The target was the hydrogenase maturation factor HypA from an unclassified Treponema, possibly just one domain of it. The binder was a nanobody, a single antibody domain that reaches its target mainly through three loops, CDR1, CDR2 and CDR3. Residues are numbered sequentially along each chain shown.

Target sequence: MHELPLVRNLLTLILDRAEEAEAEQVVAIELSVGELCDAQPDWIGRYFRLAAKGTIAEDAELRFSVSEARSACSACGREFRPSLGTRARIRCPFCGSDECGLSGGMDYRINSMEVR

Starting nanobody: QVQLQESGGGLVQAGGSLRLSCAASEHTYIYLASGWFRQAPGKEREFVAAISWTGRRTYYADSVKGRFTISRDNAKRTQYLQMSSLKPEDTAVYYCAANNGVTARAILRGVDYWGQGTQVTVSS

Co-folded model of the target and the binder:
């Protein structure tokens, strides 16, 4: 499923950082998930628990936050929050140009880890 | 439960080489630190080598440093012990080991999974 490869990649990143820190346990992980990201936090949590079983991350608390979608206008250079859920073309609210693209909110990242 | 199975043991002349393999039953193995221990007749089981879950860090017992190389291939859920310049005192049953931790030193603090062992005999 879509969530399992994502979760295994996440676990790989977590355990790589844990090795660098010489951690014996991963206690908590703060994840930023873009609101345009396909991953669903509830499913990430469930699949992570399954994938992390038997590792030092198996009992880690996942804390999710949302990073907002952002667009940037190529014509005027301003950033803005795009309208979501519409098929209408993205237009810059400042200059009216349709030369706009997404600049944020499409991916996820680990903001921090608590280890012991 | 992770199950570990060694292979590659046998009889070899002093100065020779041998490669041991250890295959794991479960995908979880790729997140675990791994290593090798050995036990000669009448002696305690002793540490030989350890490797972190990524293979980035390794540790060796002084008696094998420079002669043995531990490695792993996580795509195959397998670790290896390349033994060179073998001596009669290397004769032992070699055990594959894994620990739930990620660092090579985690193996030294305790072993969570053991293989069944493979005999290595080095003749004069």
């Amino acid at each position: 499923m879509h969530e399992l490869p994502l979760v295994r990649n996440l676990l790989t990143l977590i355990l790589d950082r844990a090795e660098e820190a010489e951690a014996e346990q991963v206690v908590a992980i703060e994840l930023s998930v873009g609101e345009l990201c396909d991953a669903q936090p509830d499913w990430i949590g469930r699949y992570f628990r399954l994938a992390a079983k038997g590792t030092i991350a198996e009992d880690a608390e996942l804390r999710f936050s949302v990073s907002e979608a952002r667009s940037a206008c190529s014509a005027c250079g301003r950033e803005f929050r795009p309208s979501l859920g519409t098929r209408a073309r993205i237009r810059c609210p400042f200059c009216g140009s349709d030369e706009c693209g997404l600049s944020g909110g499409m991916d996820y990242r680990i903001n921090s880890m608590e280890v012991r | 439960q992770v199950q570990l199975q060694e292979s590659g043991g046998g009889l070899v002349q002093a100065g020779g080489s041998l490669r041991l393999s250890c295959a794991a039953s479960e995908h979880t193995y790729i997140y675990l630190a791994s290593g090798w221990f050995r036990q000669a007749p009448g002696k305690e089981r002793e540490f030989v080598a350890a490797i972190s879950w990524t293979g980035r860090r390794t540790y060796y017992a002084d008696s094998v440093k420079g002669r043995f190389t531990i490695s792993r291939d996580n795509a195959k859920r397998t670790q290896y012990l390349q033994m060179s310049s073998l001596k009669p005192e290397d004769t032992a049953v070699y055990y594959c080991a894994a620990n739930n931790g990620v660092t090579a030193r985690a193996i030294l603090r305790g072993v969570d999974y053991w293989g069944q062992g493979t005999q290595v005999t080095v003749s004069s």

The site posed a mixed chemical problem. One side was strongly acidic, with D16, E19 and E20 on a helix and E22 and E24 just beyond it. Beside these lay a greasy strip formed by L11, L15, A18 and I56, and a small loop, K53 to T55. A binder had to answer the negative charge without leaving the greasy strip uncovered.

In the starting design, CDR1 placed Y31 against L11, L15 and T55. CDR2 set W53 over T12, L15, D16 and E19, with R56 forming salt bridges to D16 and E19. CDR3 laid V102 against L15, E19 and I56, while R109 paired with E24. Structures and binding effects alike were computed, not measured, and may be mistaken.

## Variant 1: Y31F/V102W

Y31F in CDR1 and V102W in CDR3 were made together on the starting design, the first parent sequence. The pair was predicted to be severely damaging, and the parent was kept. Y31 had touched L11, L15 and T55, and V102 had touched L15, E19 and I56; the model could not place the variant reliably. Tryptophan is much larger than valine and may not have fitted, but the two effects cannot be separated.

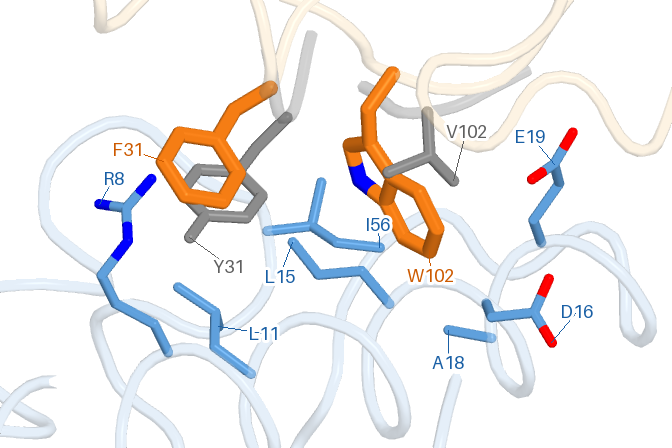
Close-up of Y31F/V102W, with old side chains gray, new ones orange and the target's R8, L11, L15, D16, A18, E19 and I56 blue. These views use one predicted model apiece and draw its polar contacts as dashes; a bond that most other predictions lack is treated as absent in the text.

## Variant 2: S52N

The single mutation S52N, in CDR2, was expected to reduce affinity greatly, so the parent sequence stood. S52 had made a hydrogen bond to the target's E19. Asparagine can also hydrogen-bond, but it is bulkier, and no dependable pose emerged. The added size may have been the trouble.

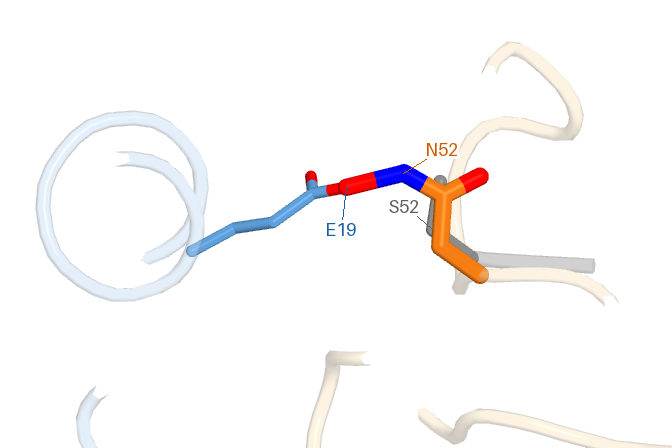
Close-up of S52N beside the target's E19.

## Variant 3: N100F/G101F

Two neighbouring CDR3 residues became phenylalanine, N100F and G101F. This variant was predicted to bind far more weakly than the parent sequence, which was retained. Both original residues had only grazed the target, N100 at G54, T55 and I56 and G101 at I56. Two large aromatic rings were perhaps too much bulk here, though the unreliable pose leaves the cause open.

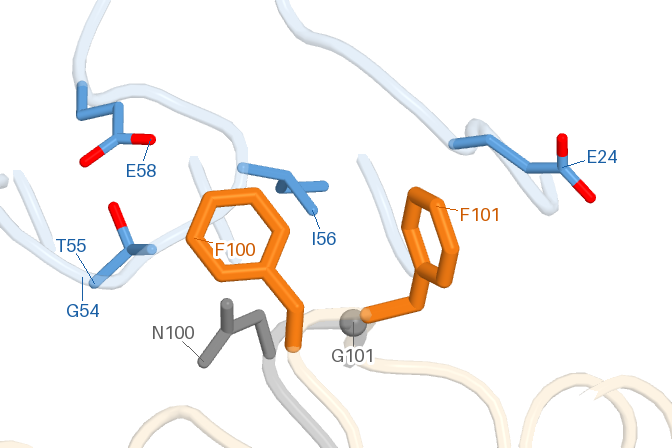
Close-up of N100F/G101F with the target's E24, G54, T55, I56 and E58.

## Variant 4: W53S/N100V

W53S in CDR2 was combined with N100V in CDR3. The variant was predicted to bind more tightly and became the new parent sequence. S53 kept only a slight touch on E19, giving up W53's broad contact with T12, L15, D16 and E19. In return, V100 rested on G54, Y31 gained contact and a hydrogen bond with T12, and S52 pressed against E19. These gains may have outweighed the loss, but neither mutation can be credited alone.

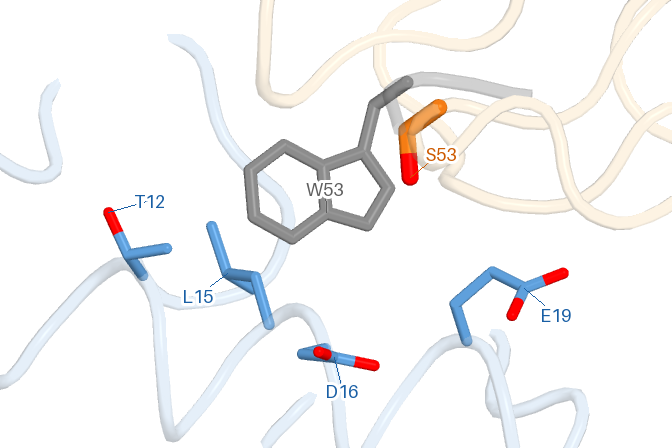
Close-up of W53S with the target's T12, L15, D16 and E19.

## Variant 5: V102F/R105Y

V102F and R105Y, both in CDR3, were made on the new parent. Together they were predicted to destabilize the complex badly, and the parent did not change. V102 had lain against E19 and I56, while R105 had held E22 through a salt bridge and a hydrogen bond to its backbone. Tyrosine carries no positive charge to replace that salt bridge, a likely part of the loss. The pose was too uncertain to divide the blame.

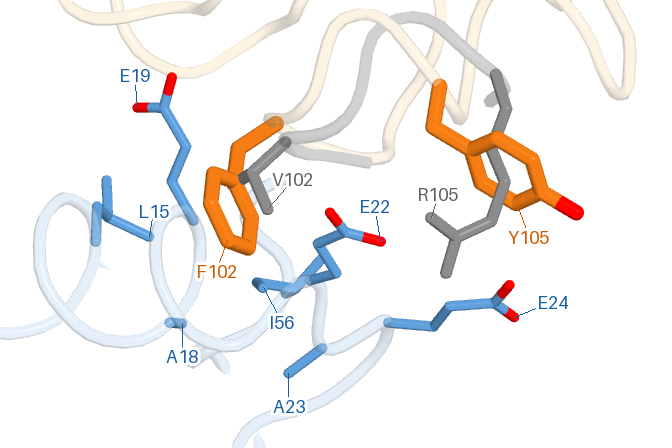
Close-up of V102F/R105Y with the target's L15, A18, E19, E22, A23, E24 and I56.

## Variant 6: R56K/R57T

Adjacent CDR2 arginines were altered, R56K and R57T. A large drop in affinity was predicted, and the parent sequence was carried on. K56 still formed salt bridges, now with D16 and E20 instead of D16 and E19. T57 kept a hydrogen bond to E19 but lost the salt bridges R57 had made with E19 and E22. Removing a positive charge from an acidic site probably hurt; Y31 also lost its contact with T12.

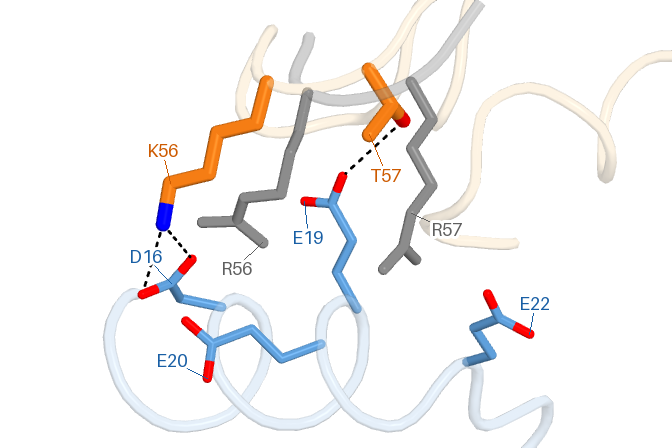
Close-up of R56K/R57T with the target's D16, E19, E20 and E22.

## Variant 7: S53G/R105N

S53G in CDR2 accompanied R105N in CDR3. The combination was predicted to be highly damaging, leaving the parent in place. S53 had little contact to lose, only a light touch on E19, whereas R105 had paired with E22. Asparagine is polar but uncharged, so it could not restore that salt bridge. This may explain much of the result, although no trustworthy pose was obtained.

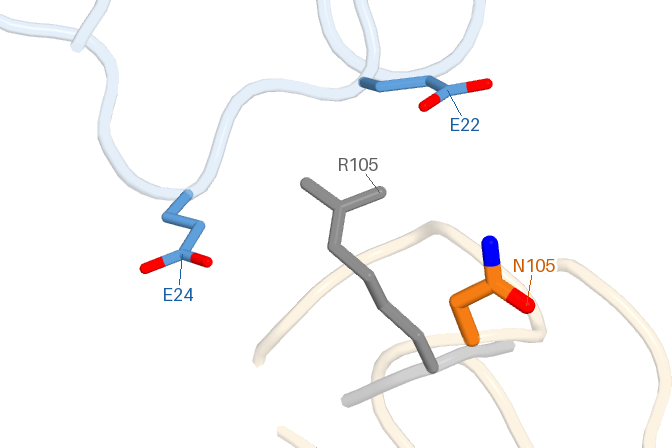
Close-up of R105N with the target's E22 and E24.

## Variant 8: T54N/V102K

T54N in CDR2 was joined to V102K in CDR3. Much weaker binding was predicted, and the parent sequence remained. T54 had touched D16 and E19 and hydrogen-bonded to E19; V102 had covered E19 and I56. Lysine might seem suited to nearby glutamates, but its long charged chain is a poor match for greasy I56. That is only a possible reason, since the variant's placement was unreliable.

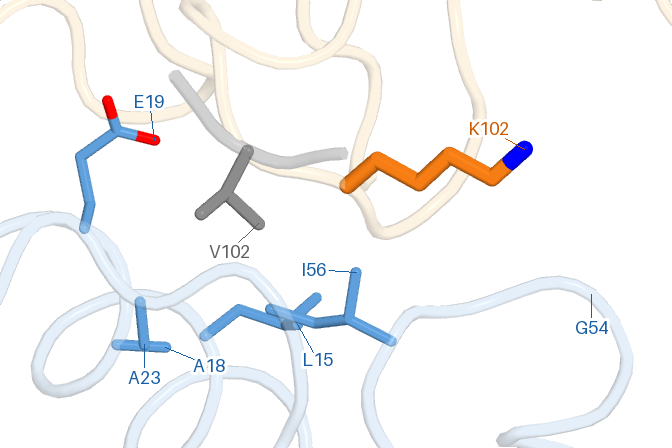
Close-up of V102K with the target's L15, A18, E19, A23, G54 and I56.

## Variant 9: T28G/Y31S

Both mutations, T28G and Y31S, fell in CDR1. The variant was predicted to be strongly destabilized relative to the parent, which was kept. T28 had brushed K53, G54 and T55. Y31 had done more, covering L11, T12, L15 and T55 and hydrogen-bonding to T12. Serine lacks the aromatic ring needed to cover that greasy patch, a plausible cause, though T28G may have contributed.

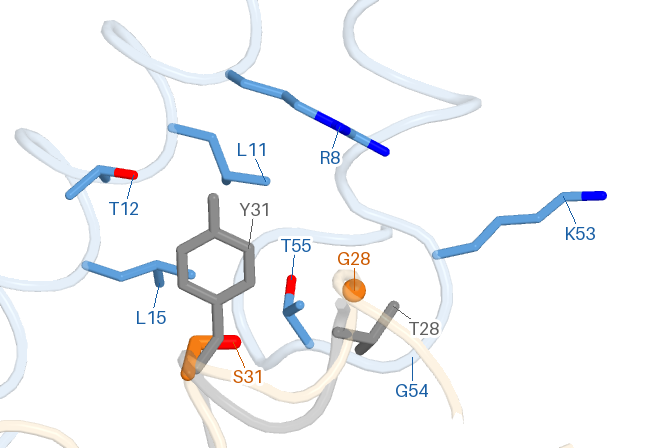
Close-up of T28G/Y31S laid onto the earlier design's pose, with the target's R8, L11, T12, L15, K53, G54 and T55.

## Variant 10: T103Y

T103Y, a single mutation in CDR3, was predicted to be very damaging, and the parent sequence stayed as it was. T103 had sat against the target's E22. Tyrosine is far larger and may have crowded this spot. The model gave no dependable arrangement to confirm that.

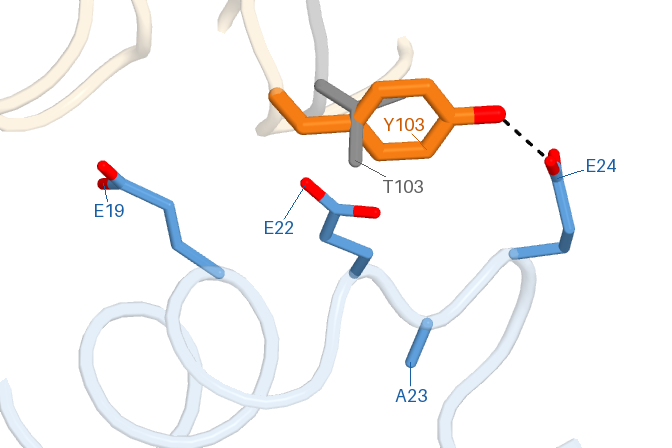
Close-up of T103Y with the target's E19, E22, A23 and E24.

## Variant 11: L32Y

L32Y, alone in CDR1, was predicted to be advantageous and was carried forward as the new parent sequence. L32 had only skimmed G54. Y32 rested more fully on G54, and its side chain formed a hydrogen bond to that residue's backbone. Tyrosine offers both an aromatic surface and a polar group, which probably suited this exposed loop better than leucine.

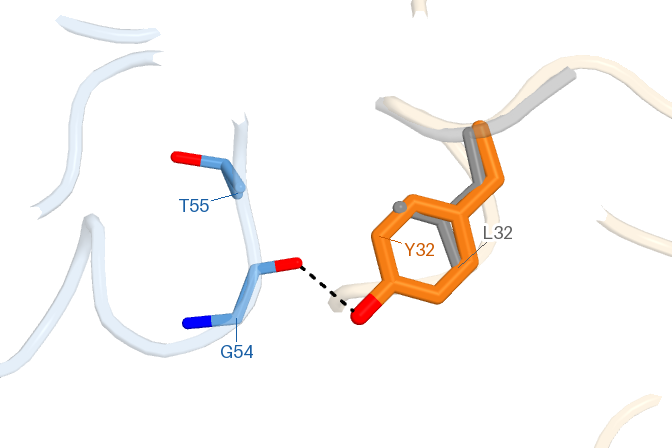
Close-up of L32Y with the target's G54 and T55.

## Variant 12: T54I/R105Y

T54I in CDR2 and R105Y in CDR3 were made on the L32Y parent. This variant was expected to have lower affinity, and the parent was retained. I54 still lay against D16 and E19 but could not keep T54's hydrogen bond to E19. Y105 made no lasting contact, so the pairing with E22 was gone too. Losing polar partners at acidic residues likely mattered, in unknown proportions.

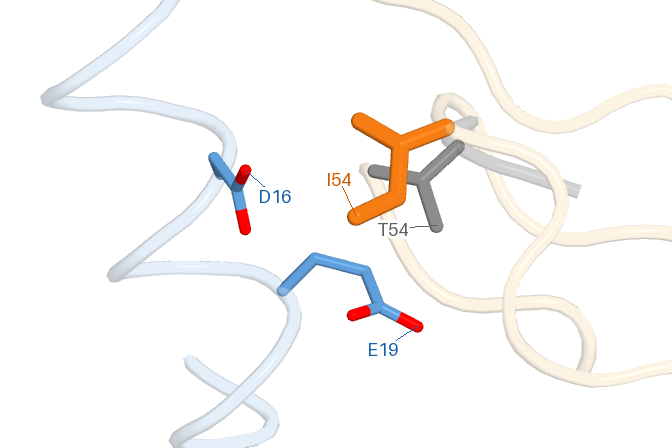
Close-up of T54I with the target's D16 and E19.

## Variant 13: V102R

V102R changed one CDR3 residue and was predicted to weaken binding greatly; the parent sequence continued. V102 had covered E19 and I56. Arginine could in principle pair with E19, but it is much larger than valine and carries a charge into a partly greasy spot. That mismatch may be responsible, though the pose was not reliable enough to show it.

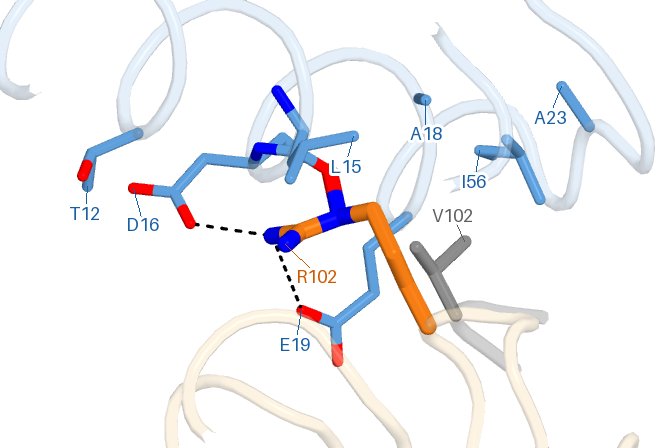
Close-up of V102R with the target's T12, L15, D16, A18, E19, A23 and I56.

## Variant 14: T28A/R57K

T28A in CDR1 was paired with R57K in CDR2. The variant was predicted to bind more weakly, so the parent held. A28 lost the light contact with K53, G54 and T55. K57 kept a salt bridge with E22 but not the one with E19, and R56 lost its own bridge to E19. New hydrogen bonds from Y31 to the backbone of R8 and from S53 to E19 evidently did not compensate. Weaker pairing with E19 is the likeliest reason.

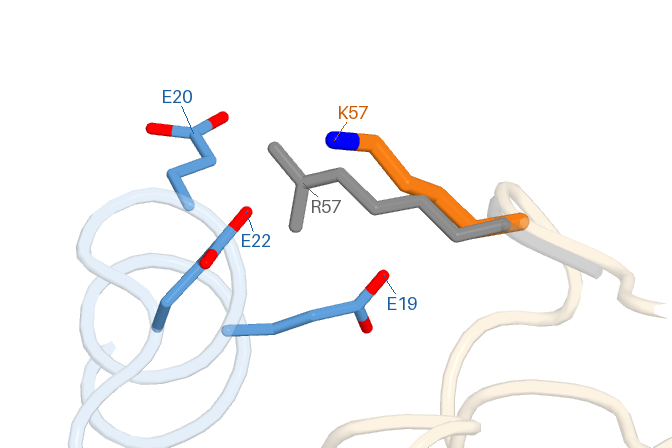
Close-up of R57K with the target's E19, E20 and E22.

## Variant 15: S53W/V100K

S53W in CDR2 restored the starting residue, while V100K altered CDR3. The pair was predicted to stabilize the complex and became the new parent sequence. W53 again covered T12, L15, D16 and E19, with hydrogen bonds to E19 and the backbone of L15. K100 still only grazed G54 and I56. Y31 lost its contact with T12, yet the broad tryptophan surface probably more than made up for it. K100's share is unknown.

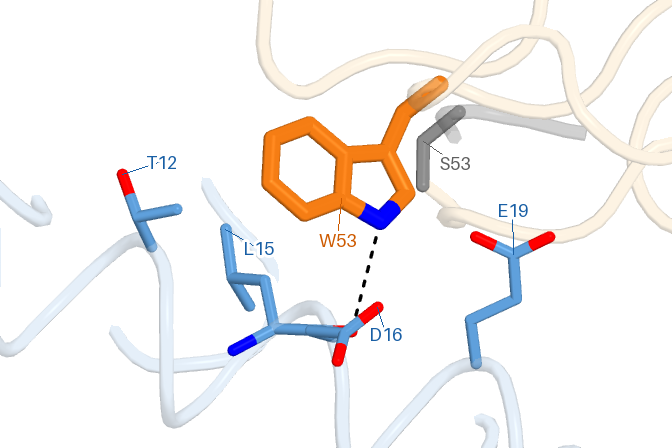
Close-up of S53W with the target's T12, L15, D16 and E19.

## Variant 16: Y31M/Y32P

Two CDR1 tyrosines were replaced, Y31M and Y32P. Binding was predicted to be far weaker, and the parent sequence was kept. Y31 had covered L11, L15 and T55; Y32 had rested on G54 and hydrogen-bonded to its backbone. Neither methionine nor proline has an aromatic ring or a side-chain hydroxyl, which may explain the loss. No reliable pose was available to apportion it.

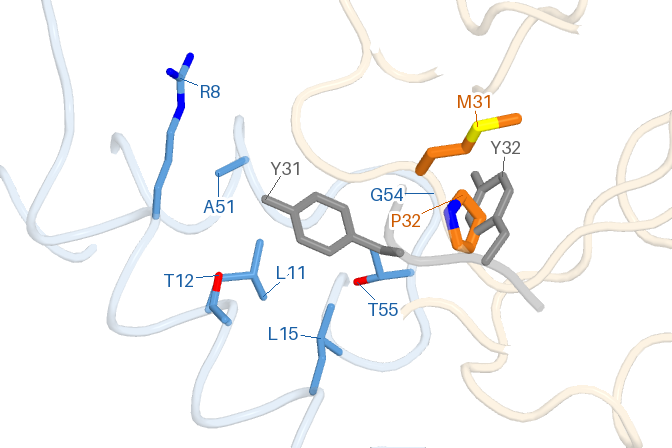
Close-up of Y31M/Y32P with the target's R8, L11, T12, L15, A51, G54 and T55.

## Variant 17: T54S/V102L

T54S in CDR2 and V102L in CDR3 were both conservative mutations. Even so, the variant was predicted to be severely damaging, and the parent stood. S54 kept the hydrogen bond to E19, and L102 touched the same L15, A18, E19 and I56 as V102. W53 lost its hydrogen bond to the backbone of L15, and T103 its contact with E19. These small changes do not account for so large a predicted effect.

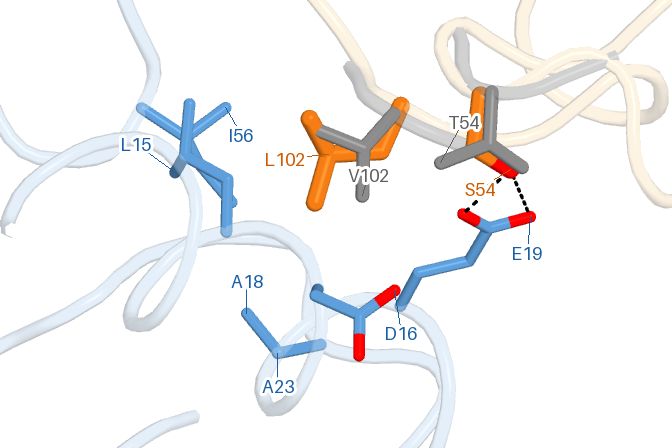
Close-up of T54S/V102L with the target's L15, D16, A18, E19, A23 and I56.

## Final sequence and lessons

The best sequence was the parent produced by variant 15. It differed from the starting design by L32Y and N100K, since W53 had returned. It was predicted to bind far more tightly than the start, with moderate confidence in the modelled interface.

Final nanobody: QVQLQESGGGLVQAGGSLRLSCAASEHTYIYYASGWFRQAPGKEREFVAAISWTGRRTYYADSVKGRFTISRDNAKRTQYLQMSSLKPEDTAVYYCAANKGVTARAILRGVDYWGQGTQVTVSS

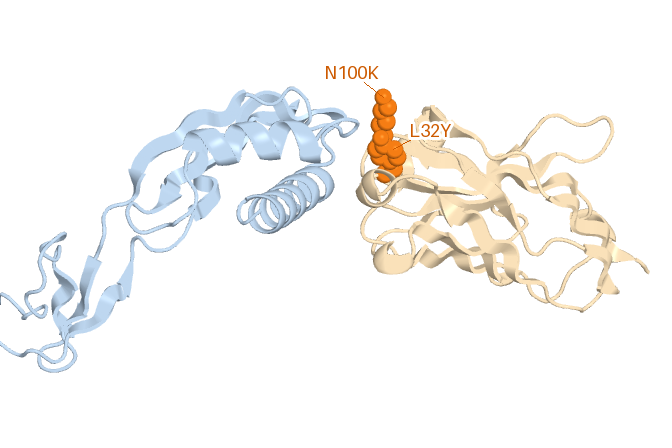
The whole final complex, with the target pale blue, the binder pale orange and the side chains that differ from the start shown as orange spheres.

The predictions favor a binder that meets the acidic side with positive charge and the greasy strip with well-sized side chains. R56, R105 and R109 formed salt bridges in the final model, to D16 and E19, to E22, and to E24. Variants that replaced R105 with an uncharged residue all fared worse, as did those altering R56 or R57, but each carried a second mutation. R109 was never varied.

CDR1 appears to want tyrosine at two places. Y32 has the clearest support, because L32Y was made alone. Y31 covered L11 and L15, and phenylalanine, serine and methionine there all appeared in losing pairs.

V102 is best left alone. Arginine was damaging by itself, and tryptophan, phenylalanine, lysine and leucine all lost in combination. All are larger than valine, which suggests limited room. S52 and T103 also seem to favor small polar side chains, since S52N and T103Y each failed alone. T54 is probably similar, though it was changed only in pairs.

Positions 53 and 100 allow less certainty. Both serine and tryptophan at 53 occurred in improved variants, as did valine and lysine at 100, always together. Tryptophan made the broader contact, while K100 touched little. What the predictions advise against is bulk in the tight CDR3 contacts and loss of positive charge facing the glutamates.